# Antibody variants against a peptidyl-prolyl cis-trans isomerase

Target, peptidyl-prolyl cis-trans isomerase: MTAEVKIDDIVVGDGKAAARGALVTAHYRGWLEDGTEFDSSHKRGEPFRCVLSNNKVIQGWILGLHGMQVGGTRKLWVPAALAYGERQVGLIPPHSNLIFEIELLEVLTRD

Starting Fv, numbered sequentially along each chain: VH: EVQLQQSGAELVKAGASVKLSCPASGLNSMAPESHWVKQRPEQGLEWIGRISLIDGETKFDPKFQGKATITADTSSNTAYLQLSSLTSEDTAVYYCARGNGLAMHYWGQGTTLTVSS VL: DIQMTQSSSSFSVSLGDRVTITCKATEDIKLFLAWYQQKPGSAPRLLISGVTYLQTGVPSRFSGSGSGKDYTLSITSLQTEDVATYYCQQDYSDVVTFGGGTKLEIK

The two are predicted to dock like this:
Amino acid sequence: MTAEVKIDDIVVGDGKAAARGALVTAHYRGWLEDGTEFDSSHKRGEPFRCVLSNNKVIQGWILGLHGMQVGGTRKLWVPAALAYGERQVGLIPPHSNLIFEIELLEVLTRD
Amino acid sequence: EVQLQQSGAELVKAGASVKLSCPASGLNSMAPESHWVKQRPEQGLEWIGRISLIDGETKFDPKFQGKATITADTSSNTAYLQLSSLTSEDTAVYYCARGNGLAMHYWGQGTTLTVSS
Amino acid sequence: DIQMTQSSSSFSVSLGDRVTITCKATEDIKLFLAWYQQKPGSAPRLLISGVTYLQTGVPSRFSGSGSGKDYTLSITSLQTEDVATYYCQQDYSDVVTFGGGTKLEIK
């Protein structure tokens, strides 16, 4: 069990902390390791909203956002094993490690 | 631009099976759930089930277990709905939709299935 | 399974009206509620996710509110293009369910 998300807190927030099962609102950008941007909520002009649970987002987001506080910005390096592994997903080739920059805007707990 | 271009209309005999497809373009990792929704003529929306493109896990409304099978091919970004043992009750429009566990953000145009005796 | 009830199956409305459509869940769905618009012959269109979050391209005359089991879609100053059927939907549980729909008809 060796795959880990690398986390760099660019800005540490002071609000509610994200946890598994929470509904989060975030802005993000995602890149392949070669610098190709494969996704951006900023380009769509609206924040992204998701639940931090299995099969709703990649494991790298669940692990990488755990404990992150609203108002914060994190950079994540996500190994392929915690992303899509050997699968191709849209523009993301098989075996892709992914880089995300994530601004956490809101956390709502599900219970 | 995101587009879900569903396969064309089907006319099939009762008792047969059919497989409907939903190739998607313009999508990325942030809409990982592929849903199928049934709508009979002049009726409301019925959720059939979903598949996660992250791990392949499926969930179904209990009324469609044994009737419906949902699969996906992530390399072609295509989801499939297979319906078995067709009856006249299966005559409907079938929509595919993609979402993120909160809502279904992108919808296909629908595939009309007609089951003949 | 969580059932979603839209108590009115149809409303007769006039252009310019404020219209309120309600949706009730059998359990607390913790704001995991969406609203869809469907016109005859077309696929549903997402209007609102997460109770209040208006989708890009949806006019600001649409709004959503509610919590717990009770949710509302409001349309201010109804336009001709708003004549459609509206569905609520929950995705709190593993089994997604829709409300029965509320059709708006011009009087």
């Amino acid at each position: 069990m060796t795959a880990e998300v690398k986390i760099d807190d660019i800005v540490v927030g002071d609000g509610k902390a994200a946890a598994r099962g929470a509904l989060v609102t975030a802005h993000y950008r995602g890149w392949l390791e070669d610098g190709t941007e494969f996704d951006s909520s900023h380009k769509r002009g609206e924040p992204f909203r998701c639940v931090l649970s299995n099969n709703k987002v990649i494991q790298g987001w669940i692990l990488g956002l755990h404990g992150m506080q609203v108002g914060g910005t994190r950079k994540l390096w996500v190994p392929a094993a915690l992303a899509y592994g050997e699968r191709q997903v849209g523009l993301i080739p098989p075996h892709s490690n992914l880089i995300f920059e994530i601004e956490l805007l809101e956390v709502l707990t599900r219970d | 631009e995101v587009q879900l271009q569903q396969s064309g209309a089907e006319l099939v005999k009762a008792g047969a099976s059919v497989k409907l497809s939903c190739p998607a373009s313009g999508l990325n990792s942030m809409a990982p759930e592929s849903h199928w929704v049934k709508q009979r003529p002049e009726q409301g929306l019925e959720w059939i089930g979903r598949i996660s493109l992250i791990d392949g896990e499926t969930k179904f409304d209990p009324k469609f277990q044994g009737k419906a099978t949902i699969t996906a091919d992530t390399s072609s970004n295509t989801a499939y709905l297979q319906l078995s043992s067709l009856t006249s009750e299966d005559t409907a429009v079938y929509y595919c939709a993609r979402g993120n566990g909160l809502a279904m953000h992108y919808w296909g145009q629908g595939t009309t299935l007609t089951v003949s005796s | 399974d969580i059932q979603m009830t839209q108590s009115s199956s149809s409303f007769s409305v006039s252009l310019g009206d404020r219209v309120t459509i309600t949706c009730k869940a059998t359990e607390d769905i913790k704001l995991f509620l969406a609203w869809y618009q469907q016109k005859p012959g077309s696929a549903p269109r997402l209007l609102i996710s997460g109770v209040t979050y208006l989708q890009t391209g949806v006019p600001s005359r649409f709004s959503g509110s509610g919590s717990g089991k009770d949710y509302t879609l409001s349309i201010t100053s109804l336009q001709t293009e708003d004549v459609a059927t509206y569905y609520c939907q929950q995705d709190y549980s593993d089994v997604v369910t829709f409300g029965g729909g509320t059709k708006l008809e011009i009087k």

All structures and binding effects described here are computational predictions, not laboratory measurements.

## CDR-L3, CDR-H1 and the second loops

Light Y92P versus the starting design: predicted equivalent. Proline removes an aromatic ring from CDR-L3 and restricts its backbone, but neither antibody can be placed reliably on the target, so there are no contacts to compare. The start remains the working design.

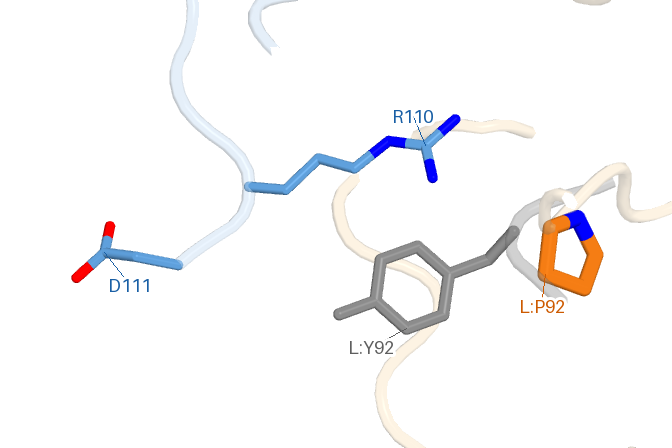
Light Y92P, with the old side chain in gray, the new one in orange, and target Arg110 and Asp111 in blue. Only one of the repeated predictions is pictured each time, with dashes for its possible hydrogen bonds; some don't hold up in repeat predictions, and the text doesn't count them.

Relative to the working design, heavy S29P is expected to bind about the same. CDR-H1 gives up a hydroxyl and a backbone NH, but with the docking still uncertain, the tie says little about their value. Serine stays.

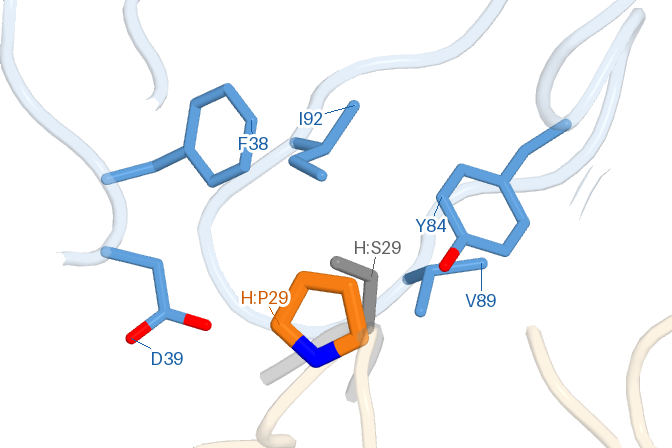
Heavy S29P with target Phe38, Asp39 and Tyr84.

Applied to this binder, heavy S52D is predicted to be detrimental. It puts a negative charge on a small, neutral CDR-H2 position, though no trustworthy geometry explains the penalty. The edit is dropped.

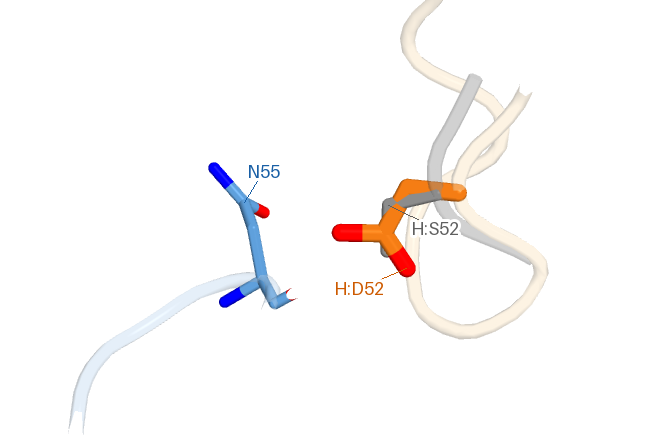
Heavy S52D with target Asn55.

Light Y53S against the working design: computed to be worse. Serine keeps a hydroxyl in CDR-L2 but lacks tyrosine's ring and reach. Either could matter, as the placement remains unresolved. Tyrosine stays.

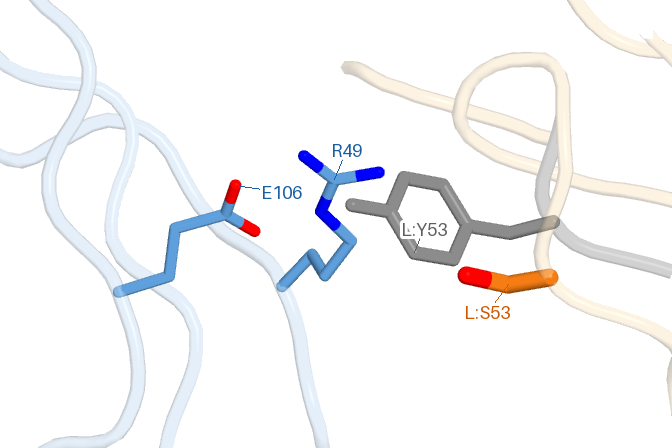
Light Y53S with target Arg49 and Glu106.

## CDR-L1 and the target's C-terminal end

Compared with the working design, light K30Y/L31F is predicted to bind far better. The complex now has a well-defined arrangement. Light Tyr30 lies against target Arg110, while light Phe31 covers target Leu23, Leu108, Thr109 and Arg110. Rings plausibly suit this patch because the leucines offer nonpolar surface and arginine offers a flat, charged group to stack on. Neither edit can take the credit alone, and both enter the working design.

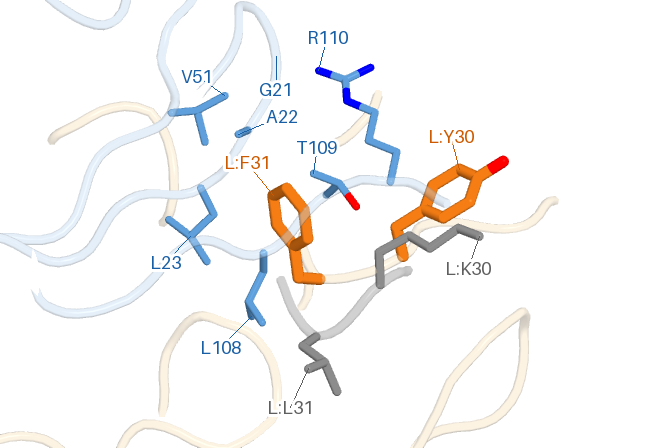
Light K30Y/L31F with target Leu23, Leu108, Thr109 and Arg110.

In this new background, light F31H is predicted to be highly detrimental. Where phenylalanine spans the patch, histidine only grazes target Leu108, and neighboring light Phe32 loses target Arg110. A new contact between heavy Leu102 and target Arg49 does not compensate. The site seems to need a hydrophobic ring rather than a smaller, polar one, so phenylalanine stays.

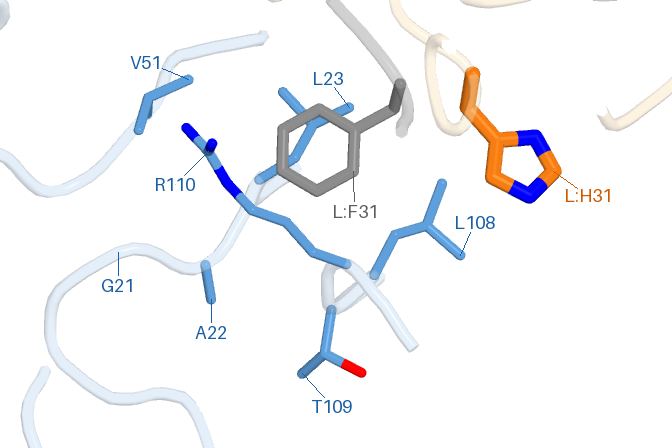
Light F31H with target Leu23, Leu108, Thr109 and Arg110.

## CDR-H2, CDR-L2 and CDR-H3

Heavy L53T with light Y53N, versus the working design: far worse in the prediction. Beforehand, heavy Leu53 makes a backbone hydrogen bond to target Arg87, and light Tyr53 rests against target Arg49 and Glu106, hydrogen bonding to the latter. Afterward the complex has no dependable arrangement. The earlier light Y53S result makes the lost ring a suspect, but the heavy edit may contribute. Neither is kept.

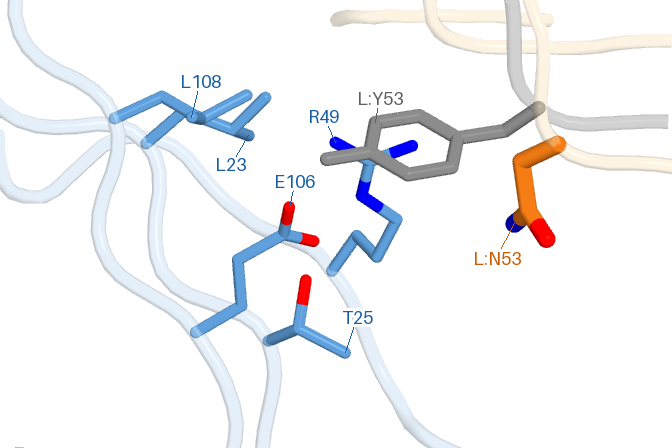
Light Y53N with target Arg49, Glu106 and Leu108.

Relative to the working design, heavy N100Q is expected to bind worse. Both amides hydrogen bond from CDR-H3 to the backbone of target Arg49. The longer glutamine also meets target Phe48 and Cys50, and heavy Leu102 gains target Val51, but heavy Ser52 loses its packing against target Asn55. Fitting the extra methylene may shift the heavy chain at CDR-H2's expense. Asparagine stays.

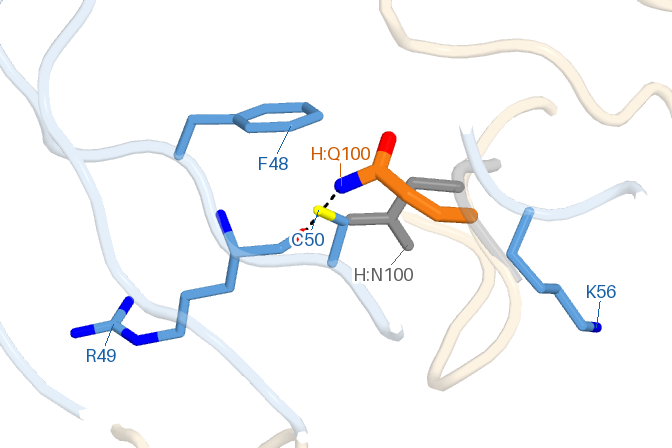
Heavy N100Q with target Phe48, Arg49 and Cys50.

Applied to this binder, heavy G56A is predicted to be neutral. This CDR-H2 glycine has no persistent target contact, and the added methyl only brushes target Arg87, probably burying too little surface to matter. It is not carried forward.

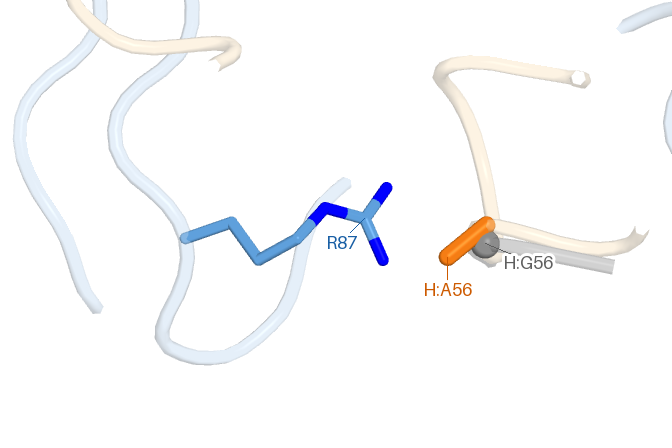
Heavy G56A with target Arg87.

Heavy R50K/E57K against the working design: modelled as worse. Lysine at heavy 50 leaves a positive charge near target Lys56, just as arginine does. At heavy 57, glutamate's hydrogen bond to target Asn55 gives way to a faint contact. The lost bond and the extra positive charge could both hurt, although the two edits cannot be separated. Both are dropped.

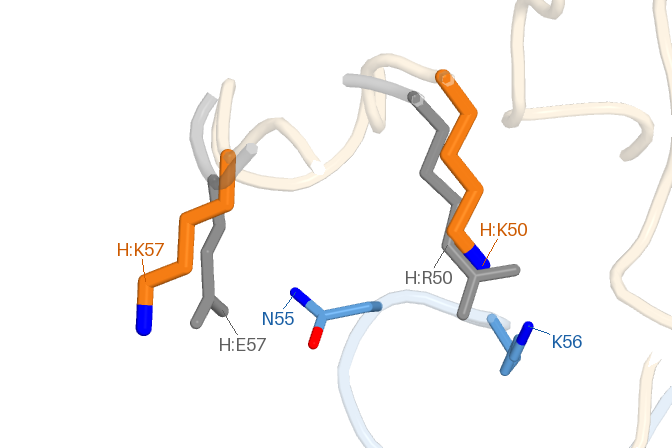
Heavy R50K/E57K with target Asn55 and Lys56.

Compared with the working design, heavy G56L is predicted to bind better. Leucine makes light contact with target Arg87, where glycine offers nothing steady. Alanine also reaches that residue without benefit, so perhaps the larger side chain covers more of arginine's aliphatic stem, but so modest a contact is only a partial explanation. The edit joins the working design.

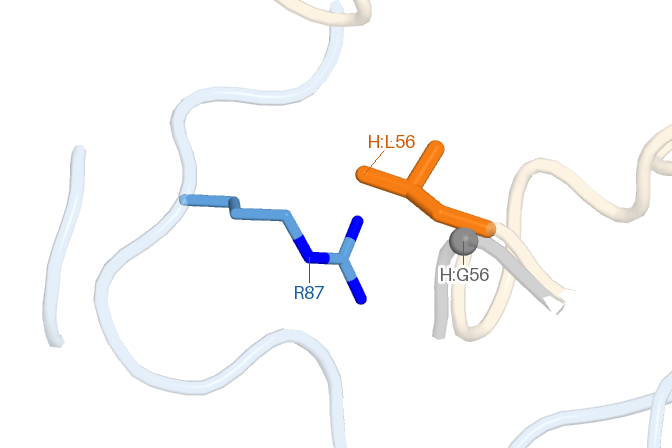
Heavy G56L with target Arg87.

## CDR-L2 around target Glu106, with CDR-H1

Added to this binder, light T52K is predicted to be beneficial. Threonine has no lasting target contact, whereas lysine skims target Glu106 and Leu108. Elsewhere, heavy Met30 gains packing against target Trp61. Attraction to the glutamate may help, though no salt bridge appears, and the gain could also be indirect. The working design takes the lysine.

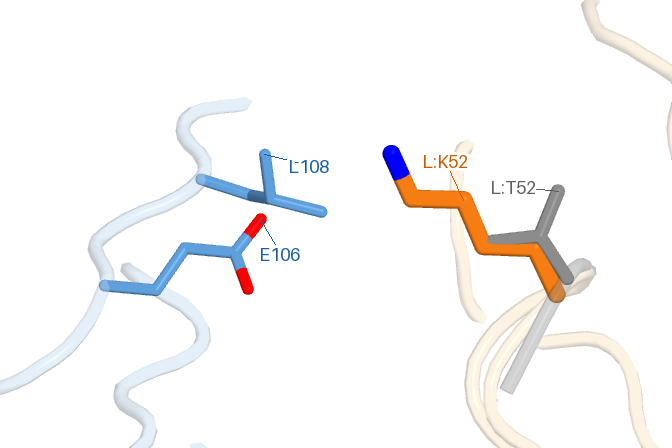
Light T52K with target Glu106 and Leu108.

Heavy S29N with light Y53E, versus the working design: computed to be far worse. Heavy Ser29 sits against target Phe38, hydrogen bonds to target Asp39 and makes a backbone hydrogen bond to target Tyr84. Asparagine keeps only loose contacts there. Light Glu53 still meets target Arg49, but sets a negative charge beside target Glu106, tyrosine's hydrogen-bond partner.

The disturbance spreads. Heavy Met30 leaves target Tyr28 and Trp61 for Arg44, and light Asp91 loses its salt bridge to target Lys56. New contacts from heavy Ile54 to target Tyr84 and heavy Asp55 to target Asn55 do not make up for this. Either edit could be responsible, and neither is kept.

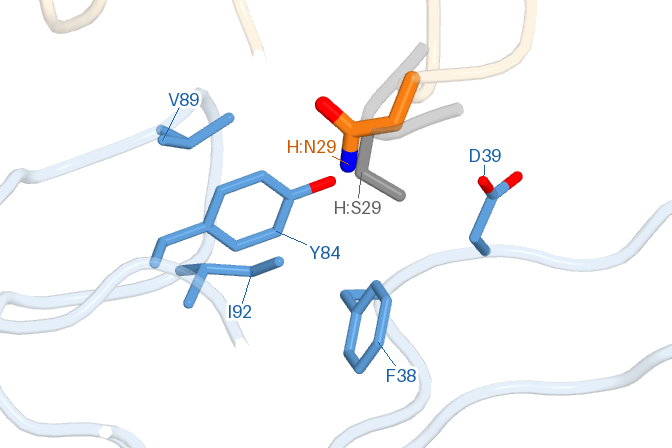
Heavy S29N with target Phe38, Asp39 and Tyr84.

Relative to the working design, heavy E57D with light Y53F is expected to bind about the same. The shorter aspartate loses the hydrogen bond to target Asn55. Phenylalanine loses the one to target Glu106, but stays against that residue and Arg49 while trading target Leu108 for Leu23. Unless the edits offset each other, neither bond seems essential. The working design is unchanged.

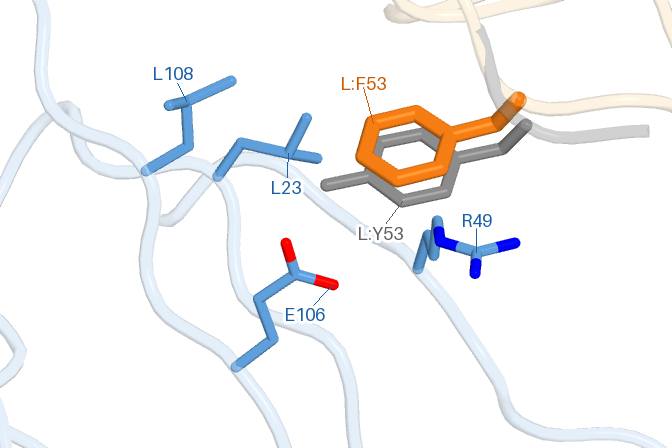
Light Y53F with target Leu23, Arg49, Glu106 and Leu108.

Applied on its own, light Y53L is predicted to be strongly detrimental. Leucine keeps contact with target Arg49 and Leu108 but lets go of Glu106. The hydrogen bond from light Thr56 to target Glu46 and the salt bridge from light Asp91 to target Lys56 also disappear. Meanwhile heavy Pro32, Asn100 and Tyr106 pick up target Lys56, Cys50 and Glu46, respectively, suggesting a shifted antibody. Set beside the phenylalanine variant, this argues that a flat ring matters more than hydrophobicity alone. Tyrosine stays.

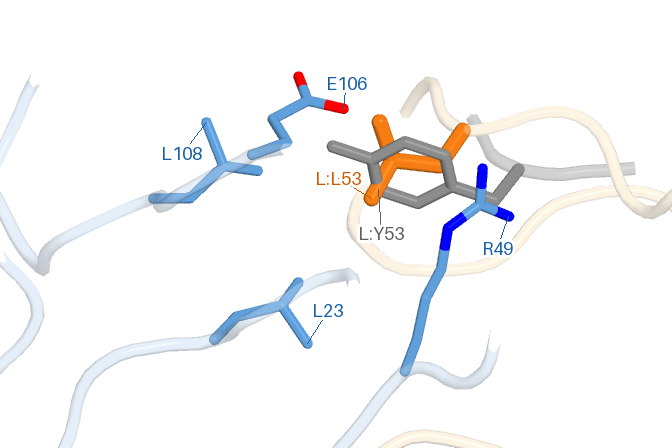
Light Y53L with target Arg49, Glu106 and Leu108.

## CDR-H3 at target Leu23

Heavy L102I against the working design: predicted equivalent. Both isomers lean on target Leu23, and heavy Pro32 gains a contact with target Lys56 without evident benefit. This nonpolar contact seems to tolerate either branching pattern, and leucine is retained.

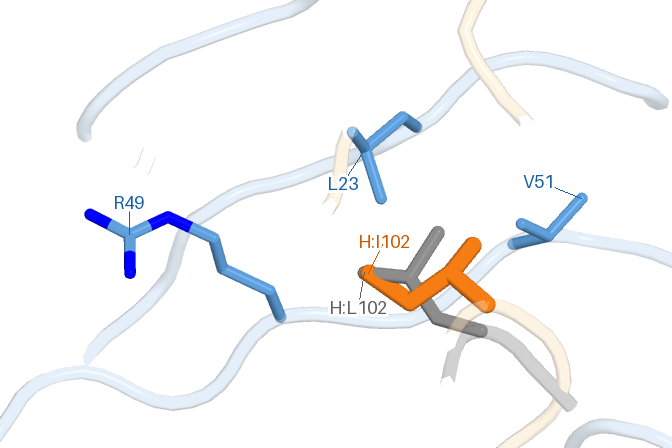
Heavy L102I with target Leu23, Arg49 and Val51.

## The whole interface

The best design overall carries light K30Y/L31F/T52K and heavy G56L. It is predicted to bind far better than the start, with a confidently modelled interface.

Final sequence: VH: EVQLQQSGAELVKAGASVKLSCPASGLNSMAPESHWVKQRPEQGLEWIGRISLIDLETKFDPKFQGKATITADTSSNTAYLQLSSLTSEDTAVYYCARGNGLAMHYWGQGTTLTVSS VL: DIQMTQSSSSFSVSLGDRVTITCKATEDIYFFLAWYQQKPGSAPRLLISGVKYLQTGVPSRFSGSGSGKDYTLSITSLQTEDVATYYCQQDYSDVVTFGGGTKLEIK

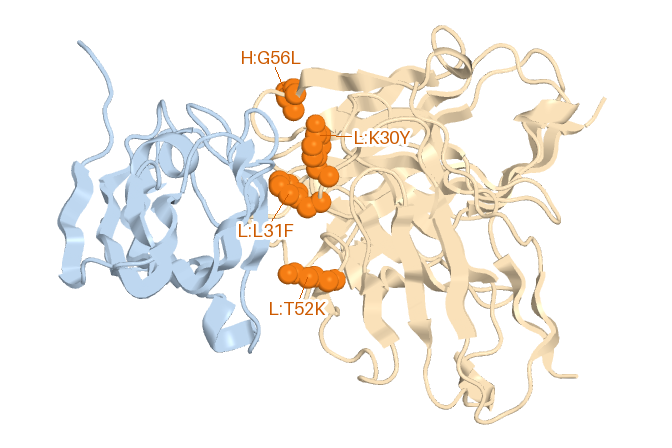
The final complex, with the target in pale blue, the binder in pale orange, and side chains that differ from the start as orange spheres.

On the light chain, the predictions favor aromatic side chains: Tyr30, Phe31 and Phe32 around target Arg110 and the nearby nonpolar surface, and tyrosine, or probably phenylalanine, at light 53 against target Arg49 and Glu106. Lysine is preferred to threonine at light 52. Light Asp91 supplies a salt bridge to target Lys56, though no variant tests it directly.

On the heavy chain, they favor asparagine over glutamine at 100, leucine at 56 beside target Arg87, and either leucine or isoleucine at 102. Small, polar heavy Ser29 and nonpolar Met30 sit among the target's aromatic residues, and heavy Ser52 hydrogen bonds to the backbone of target Asn55, although the worth of each contact is not isolated.

The predictions argue against histidine at light 31, nonaromatic residues at light 53, aspartate at heavy 52 and the lysine pair at heavy 50 and 57. They also favor preserving the fit of both chains together, since several variants that gain contacts in one place lose them in another and fare worse.